Target, Immunity protein 30 domain-containing protein from Bacteroidota: MNASTLNKFLKDKSKVSLLKAEIDAEVSEYKKLMEKIGSSISIYFHEDESTFLNTYGLLNLINQTINGYLKDPELNYICDCLTLAENVEFENEKIKEIVFEIADQEIWGNYKSVDELKAITKILQK

Starting antibody Fv, numbered sequentially along each chain: VH: QVQLVQSGAEVKKPGASVKVSCKASGYTFTKYSMHWVRQAPGQGLEWMGRIAIEDDYKKYAPRLQDRVTMTRDTSTSTVYMELSSLRSEDTAVYYCARSESFRHYGMDYWGQGTTVTVSS VL: DVVMTQSPLSLPVTLGQPASISCKSSQSFRNAKRSLFLNWFQQRPGQSPRRLIYELSNRASGVPDRFSGSGSGTDFTLKISRVEAEDVGVYYCMQDLFTPYTFGQGTRLEIK

The predicted pose of the binder on its target:
């Protein structure tokens, strides 16, 4: 995933198809590795520019997943990339923590449900 | 110099509540998070939760989330931890601890600890 | 919750000799970037804990270079190259990758 492609989507949710096409192979591999207990997981985040994740960008990610345009593995992969990146800034610690919680699939054993994602959008709108 | 000064020791009966304060000085209070960690007598450390001061965002350990409340007062640079429905198992030293971030760096400065004794 | 298991729980050491403390996670950290979410704390007798190592291997300010941290996956290690009298205390690993944050049980280092 290129940071430049992610940043286009974070600013404009209509770019979701561009983002999905770029990450399709990476997410397929990610999903396969996550199903194997204890496997080494590769993240392919090319930080060709810096990323600033604010409330608007995070709502774009979550809402496009609620609406079915992003699939659960795609959301988790993007959040995993963001938590492990070197050149990502978060607007505040609340946004950073929410991204980590979304990426915590292994502890929860499941992706975030639609109801859980909706609850997160309410926290973000406060 | 960063300092975290906690309120004094407390003795409580089972079923009561306790509220421990932690006053911060020597840094920009709103730029950091505050954690609470407890240590039962002769035992290890247990993370209770954290509060991000600037946005008042809280996350509690799941085992305690029904009984713990963390608050902050930015006008006095003070964080509070309240634990309700006390049991003898809650007898511990309670520490506040600062972090620059919720993750990566652990807790860089710790308060002196507050002893809470719950006796039947 | 992710369980962090330390060994040994009691570590008597002769002054000037090396010491090694193991911390094992119930969940794999999977890769090198995730393994950075491993920290070590020291608690001297009668004192509050202090940060010793953060981000797996970085020494906190004022921590001597005889302390080093390493590891990956499930297996993490704190080493003291030459134990000094001031090193007496309890050592805790802590992970802050998974919520809730969890500590190891502690390792009591004592001088023989």
């Amino acid at each position: 995933m290129n940071a430049s492609t992610l940043n286009k989507f974070l600013k404009d949710k209509s770019k979701v198809s561009l983002l999905k096409a770029e990450i399709d192979a990476e997410v397929s591999e990610y999903k396969k590795l996550m199903e194997k207990i204890g496997s080494s997981i590769s993240i392919y985040f090319h930080e060709d520019e810096s990323t600033f994740l604010n409330t608007y960008g995070l709502l774009n990610l979550i809402n496009q997943t609620i609406n079915g345009y992003l699939k659960d593995p795609e959301l988790n992969y993007i959040c995993d990339c963001l938590t492990l990146a070197e050149n990502v800034e978060f607007e505040n610690e609340k946004i950073k923590e929410i991204v980590f919680e979304i990426a915590d699939q292994e502890i929860w054993g499941n992706y975030k449900s639609v109801d859980e994602l909706k609850a997160i959008t309410k926290i973000l709108q406060k | 110099q960063v300092q975290l000064v906690q309120s004094g020791a407390e003795v409580k009966k089972p079923g009561a509540s306790v509220k421990v304060s932690c006053k911060a000085s020597g840094y920009t209070f709103t730029k950091y998070s505050m954690h609470w960690v407890r240590q039962a007598p002769g035992q290890g450390l247990e993370w209770m939760g954290r509060i991000a001061i600037e946005d008042d965002y809280k996350k509690y350990a799941p085992r305690l989330q029904d009984r713990v409340t963390m608050t902050r007062d930015t006008s006095t640079s003070t964080v509070y931890m309240e634990l309700s429905s006390l049991r003898s198992e809650d007898t511990a030293v309670y520490y506040c601890a600062r972090s620059e971030s919720f993750r990566h760096y652990g807790m860089d400065y710790w308060g002196q600890g507050t002893t809470v004794t719950v006796s039947s | 919750d992710v369980v962090m298991t330390q060994s040994p729980l009691s570590l008597p050491v002769t002054l000037g000799q090396p010491a090694s403390i193991s911390c094992k996670s119930s969940q794999s950290f999977r890769n090198a970037k995730r393994s950075l979410f491993l920290n070590w704390f020291q608690q001297r007798p009668g004192q509050s804990p202090r940060r010793l190592i953060y981000e797996l291997s970085n020494r906190a300010s004022g921590v001597p270079d005889r302390f080093s941290g390493s590891g990956s996956g499930t297996d993490f290690t704190l080493k003291i190259s030459r134990v000094e009298a001031e090193d007496v205390g309890v050592y805790y690993c802590m992970q802050d990758l998974f919520t809730p944050y969890t500590f190891g049980q502690g390792t009591r280092l004592e001088i023989k």

All structures and mutation effects described here are computed predictions, not measurements.

Round 1. Is VL Leu97Asp predicted to hurt or help binding?

Result: It hurts badly. Leu97, in CDR-L3, only grazes target Asp104, and the variant has no reliable pose. A new carboxylate beside that aspartate may be repelled. The starting design remains the parent, the best design so far, on which each round builds.

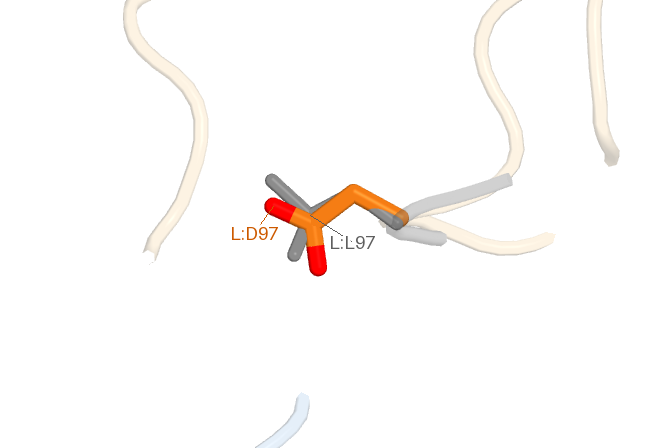
VL Leu97Asp, with the old side chain gray and the new one orange; target residues, blue in the close-ups, are too distant to appear here. Each close-up shows one of several predicted models, with close polar atoms joined by dashes; the discussion ignores those that don't recur across predictions.

Round 2. How do VH Ser33Asp, VH His104Ser and VL Phe37Trp look for binding?

Result: Poor; predicted binding deteriorates sharply. In the parent, VL Phe37 rests against target Leu84 and Phe100, while VH Ser33 and His104 brush target Glu93 and Thr83, respectively. The variant cannot be placed with confidence. Tryptophan may crowd the hydrophobic patch, or aspartate may repel Glu93, but the effects cannot be separated.

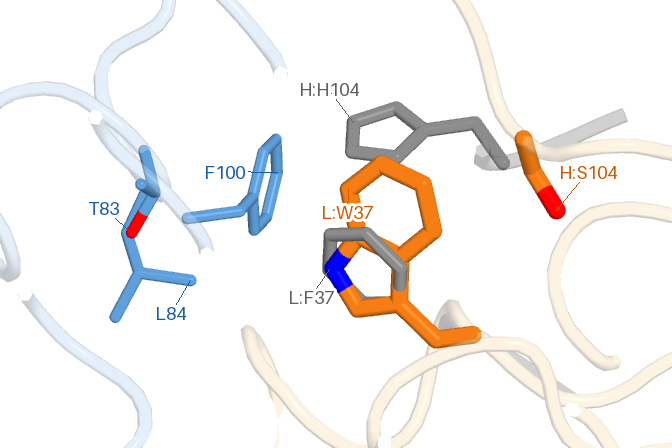
VL Phe37Trp and VH His104Ser, overlaid on the parent's pose, with target Thr83, Leu84 and Phe100.

Round 3. Briefly, what do VL Arg30Lys, Lys33Arg and Arg34His do to binding?

Result: They are predicted to impair it severely. In the parent's CDR-L1, Arg30 hydrogen-bonds to the target loop at Lys36, Ser39 and Ser40 and pairs with target Glu106. VL Lys33 lies against target Leu84, and VL Arg34 forms salt bridges with target Asp80 and Glu106. No dependable pose emerges, perhaps because lysine and histidine cannot reproduce the arginines' bonding.

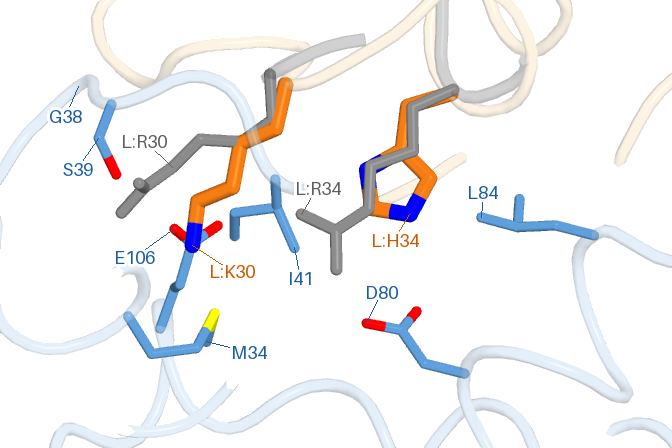
VL Arg30Lys and Arg34His on the parent's pose, with target residues including Ser39, Asp80 and Glu106.

Round 4. Do VH Arg50Gln and Phe102Asp weaken or strengthen association with the target?

Result: They greatly weaken the modelled association, leaving the pose uncertain. In the parent, VH Arg50 forms a salt bridge with target Glu97, and VH Phe102 leans on target Glu93 and Glu97. Removing a positive charge and adding a negative one probably suits this acidic helix poorly.

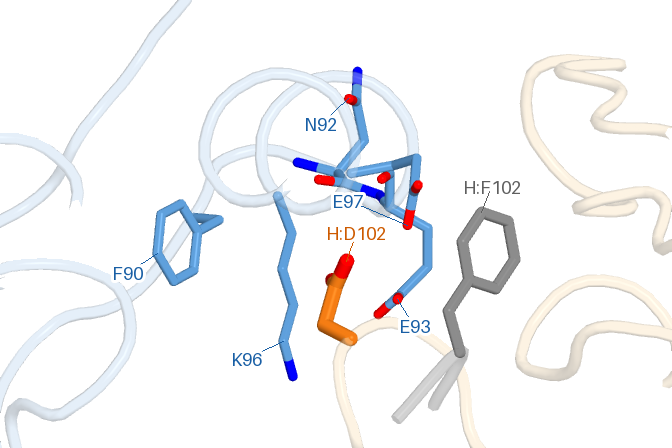
VH Phe102Asp on the parent's pose, near target Glu93, Lys96 and Glu97.

Round 5. Would VH Arg103Lys make the binder better?

Result: Probably not; it looks far worse in the prediction. This CDR-H3 arginine pairs with target Glu97 and lies against target Phe100, whereas the lysine variant finds no convincing pose. Since the charge is preserved, arginine's reach or flat guanidinium group seems to matter.

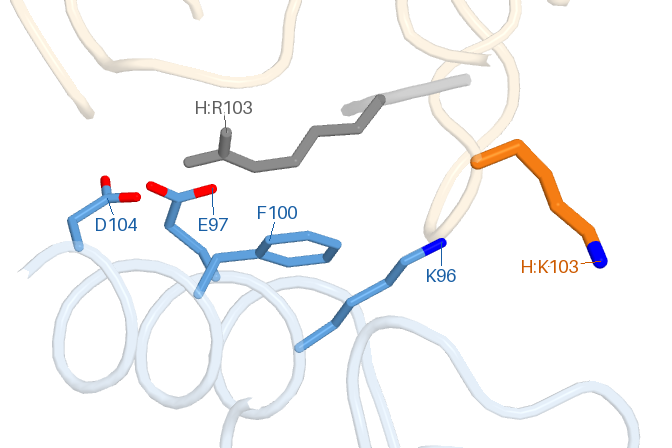
VH Arg103Lys on the parent's pose, with target Lys96, Glu97, Phe100 and Asp104.

Round 6. Is VH Tyr57Thr expected to hurt or help binding?

Result: It hurts greatly. Tyr57, in CDR-H2, packs against target Lys94 and Glu97 and hydrogen-bonds to target Glu101. The variant's placement is unresolved, but threonine is probably too short to do either job, despite keeping a hydroxyl.

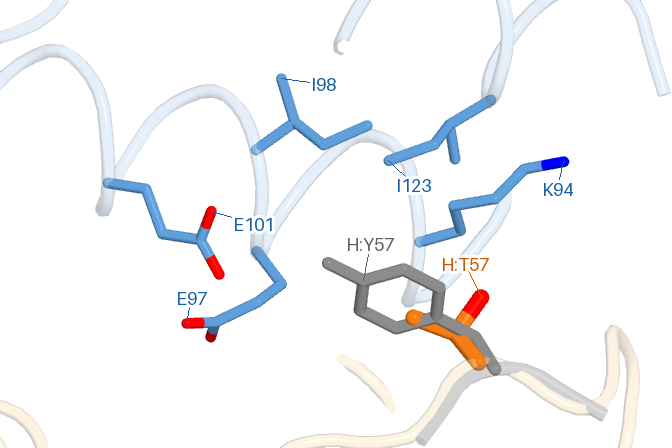
VH Tyr57Thr on the parent's pose, with target residues including Lys94, Glu97 and Glu101.

Round 7. How does VH Ser33Arg look for binding?

Result: Poor; computed binding deteriorates. Ser33, in CDR-H1, scarcely reaches target Glu93. Arginine could in principle pair with that glutamate, yet no trustworthy pose appears. Together with round 2, this suggests that the position prefers a small, neutral residue.

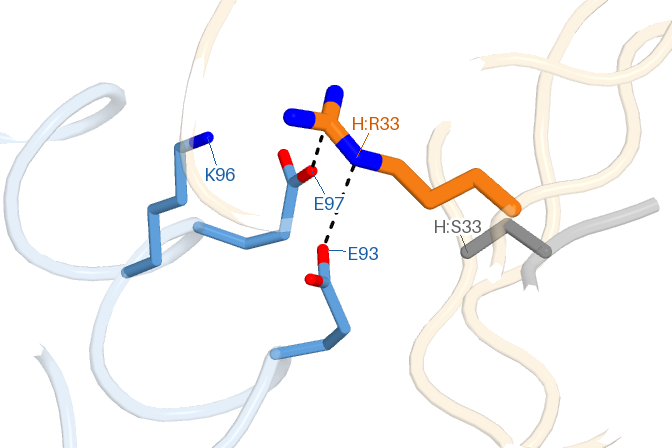
VH Ser33Arg with target Glu93, Lys96 and Glu97.

Round 8. In brief, how do VL Ser28Arg and Thr99Lys affect binding?

Result: They strongly impair predicted binding. VL Ser28 skims target Gly38 and Glu106, and VL Thr99 lightly touches target Glu97, Asp104 and Ile107. Long cationic side chains may not fit, but with no clear pose for the variant, these faint contacts do not explain the loss. The parent is still the starting design.

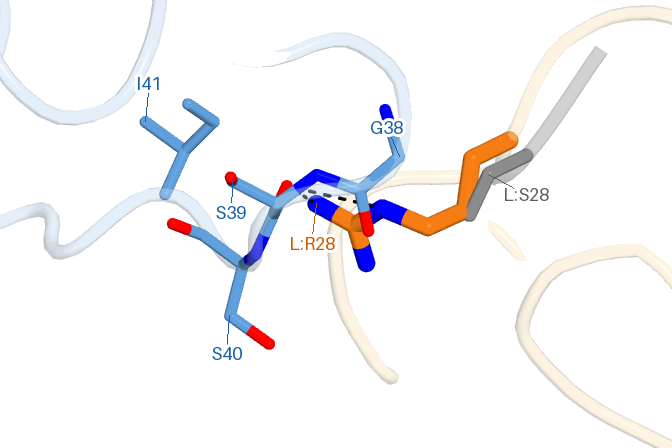
VL Ser28Arg beside target Gly38, Ser39, Ser40 and Ile41.

Round 9. Do VH Ala52Ile and VL Asn31His weaken or strengthen the association?

Result: They strengthen it in the model. Where VH Ala52 meets only target Glu93, isoleucine also reaches Glu97. VL residue 31 trades a hydrogen bond to the backbone of target Ile41 for packing against target Leu84. Fuller packing may explain the gain, though neither mutation is tested alone.

Elsewhere, the backbones of VL Asp1 and Val2 gain hydrogen bonds to target Glu106, with Asp1 close to that like charge. VL Arg30 loses its bond to target Ser40, and VL Arg34 its packing against Leu84. Both mutations enter the parent.

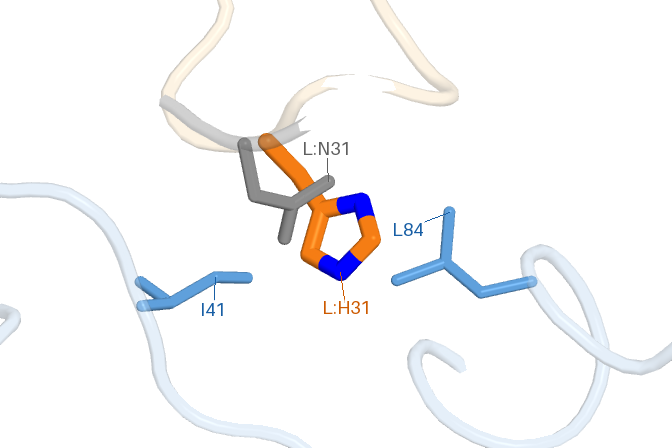
VL Asn31His with target Ile41 and Leu84.

Round 10. Would VL Lys33Tyr improve the binder?

Result: Probably not; predicted binding is much worse. In the current parent, Lys33 packs against target Leu84, hydrogen-bonds to its backbone and forms a salt bridge with target Glu86. The tyrosine variant has no credible pose, plausibly because a neutral ring cannot replace that flexible, charged arm. Lysine stays.

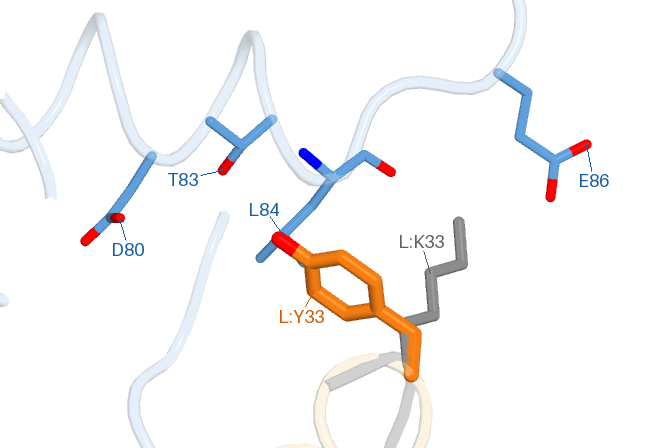
VL Lys33Tyr on the parent's pose, with target Asp80, Thr83, Leu84 and Glu86.

Round 11. Are VH Asp55Gln, VH Phe102His and VL Ala32Glu predicted to hurt or help?

Result: They help. VH Gln55 keeps the aspartate's packing against target Asn92 and Lys94 and its bond to the Lys94 backbone. VH Phe102 lies against target Lys96 and Phe100 in this parent; histidine retains Lys96 and hydrogen-bonds to target Glu93, while VH Ser101 loses its own bond to Glu93. VL residue 32 makes no lasting contact in either form. A polar residue at VH 102 may suit the charged helix, but the contacts do not single out a cause. All three mutations carry forward.

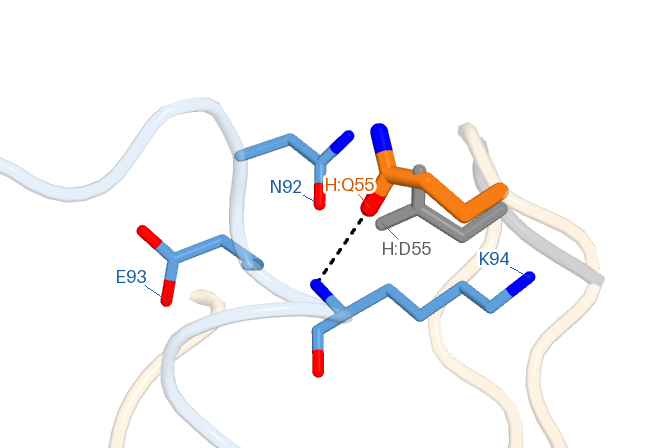
VH Asp55Gln with target Asn92, Glu93 and Lys94.

Round 12. How does VH His102Ser look for binding?

Result: Promising; predicted binding improves. Serine gives up histidine's packing against target Lys96, but hydrogen-bonds to target Glu97 and, through its backbone, to Glu93. VH Ser101 regains its bond to Glu93, while VL Arg30 loses contact with target Trp108. A small hydroxyl side chain may let CDR-H3 engage both glutamates more easily. Ser102 joins the parent.

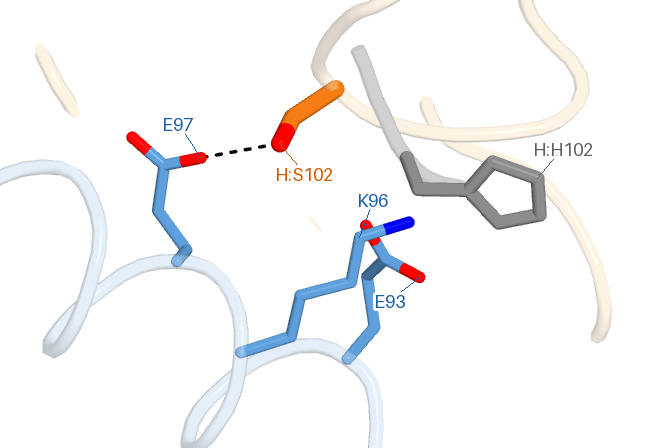
VH His102Ser with target Glu93, Lys96 and Glu97.

Round 13. Briefly, what do VL Gln27Asn and Arg34Leu mean for binding?

Result: They impair it heavily in the prediction. Gln27 rests on target Glu106 and Arg34 pairs with target Asp80, but neither replacement holds a stable contact. The pose shifts, and VL Ser28 loses its contact with target Gly38, as does VL Arg30 with target Leu33 and Met34. The missing salt bridge may unseat CDR-L1, although shortening Gln27 could contribute. Neither mutation is kept.

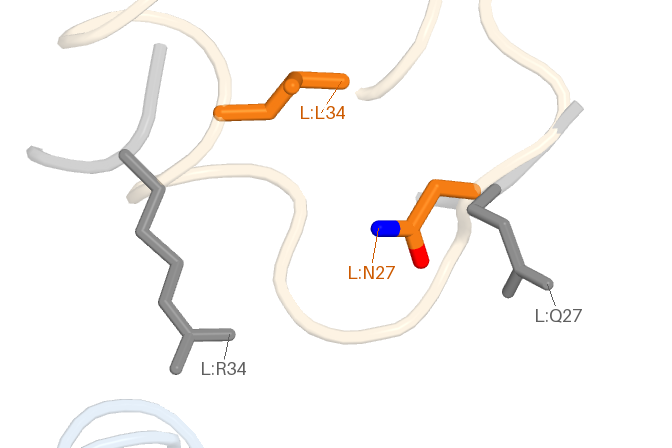
VL Arg34Leu and Gln27Asn, with the parent overlaid on the variant's pose and no target residue near enough to draw.

Round 14. Does VH Tyr57Ala weaken or strengthen the association?

Result: It weakens the computed association. Tyr57 now spans target Lys94, Glu97, Ile98, Glu101 and Ile123 and hydrogen-bonds to Glu101; alanine merely grazes Lys94. VH Ser102 gains packing against Glu97, and VL Thr99 loses a hydrogen bond to target Asp104. As with threonine, a short side chain apparently cannot cover this surface. Tyrosine stays.

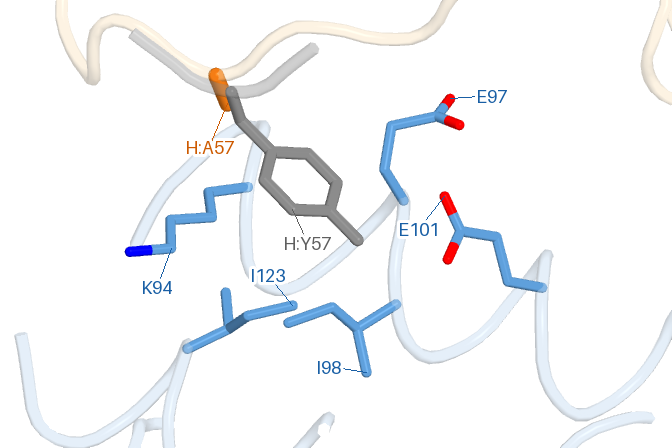
VH Tyr57Ala with target Lys94, Glu97, Ile98, Glu101 and Ile123.

The best design comes from round 12 and carries VH Ala52Ile, Asp55Gln and Phe102Ser with VL Asn31His and Ala32Glu. Its interface is confidently modelled, and it is predicted to bind far better than the start.

Final design: VH: QVQLVQSGAEVKKPGASVKVSCKASGYTFTKYSMHWVRQAPGQGLEWMGRIIIEQDYKKYAPRLQDRVTMTRDTSTSTVYMELSSLRSEDTAVYYCARSESSRHYGMDYWGQGTTVTVSS VL: DVVMTQSPLSLPVTLGQPASISCKSSQSFRHEKRSLFLNWFQQRPGQSPRRLIYELSNRASGVPDRFSGSGSGTDFTLKISRVEAEDVGVYYCMQDLFTPYTFGQGTRLEIK

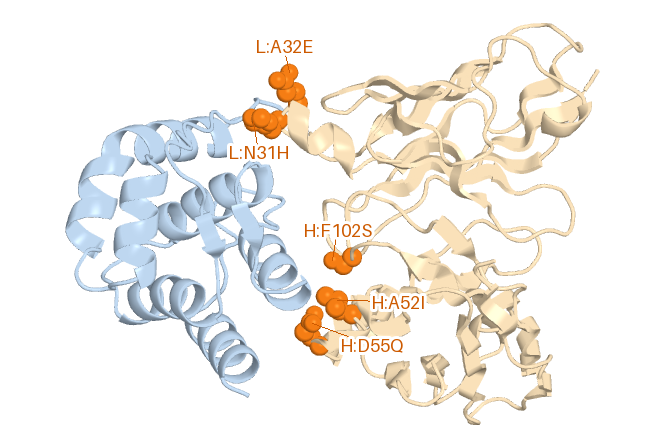
The final complex, with the target pale blue, the binder pale orange and side chains that differ from the start as orange spheres.

The predictions favor precisely placed positive charges against this acidic target: VH Arg50 and Arg103 at target Glu97, VL Lys33 at target Glu86, and VL Arg34 at target Asp80. They also favor a large aromatic, VH Tyr57, across target Lys94 to Glu101, and VL Arg30 bonding to the target backbone around Met34. Single mutations support Tyr57, Arg103 and Lys33, while the evidence for the other arginines comes from combinations.

Around these anchors, the predictions prefer a small hydrogen-bonding residue at VH 102 and, tested only as a pair, fuller packing at VH 52 and VL 31. They disfavor shrinking VH Tyr57, swapping VH Arg103 even for lysine, and placing aspartate at VL 97 near target Asp104. Positive charge alone is not enough, since adding it at VH 33, or at VL 28 and 99 together, lowers predicted binding.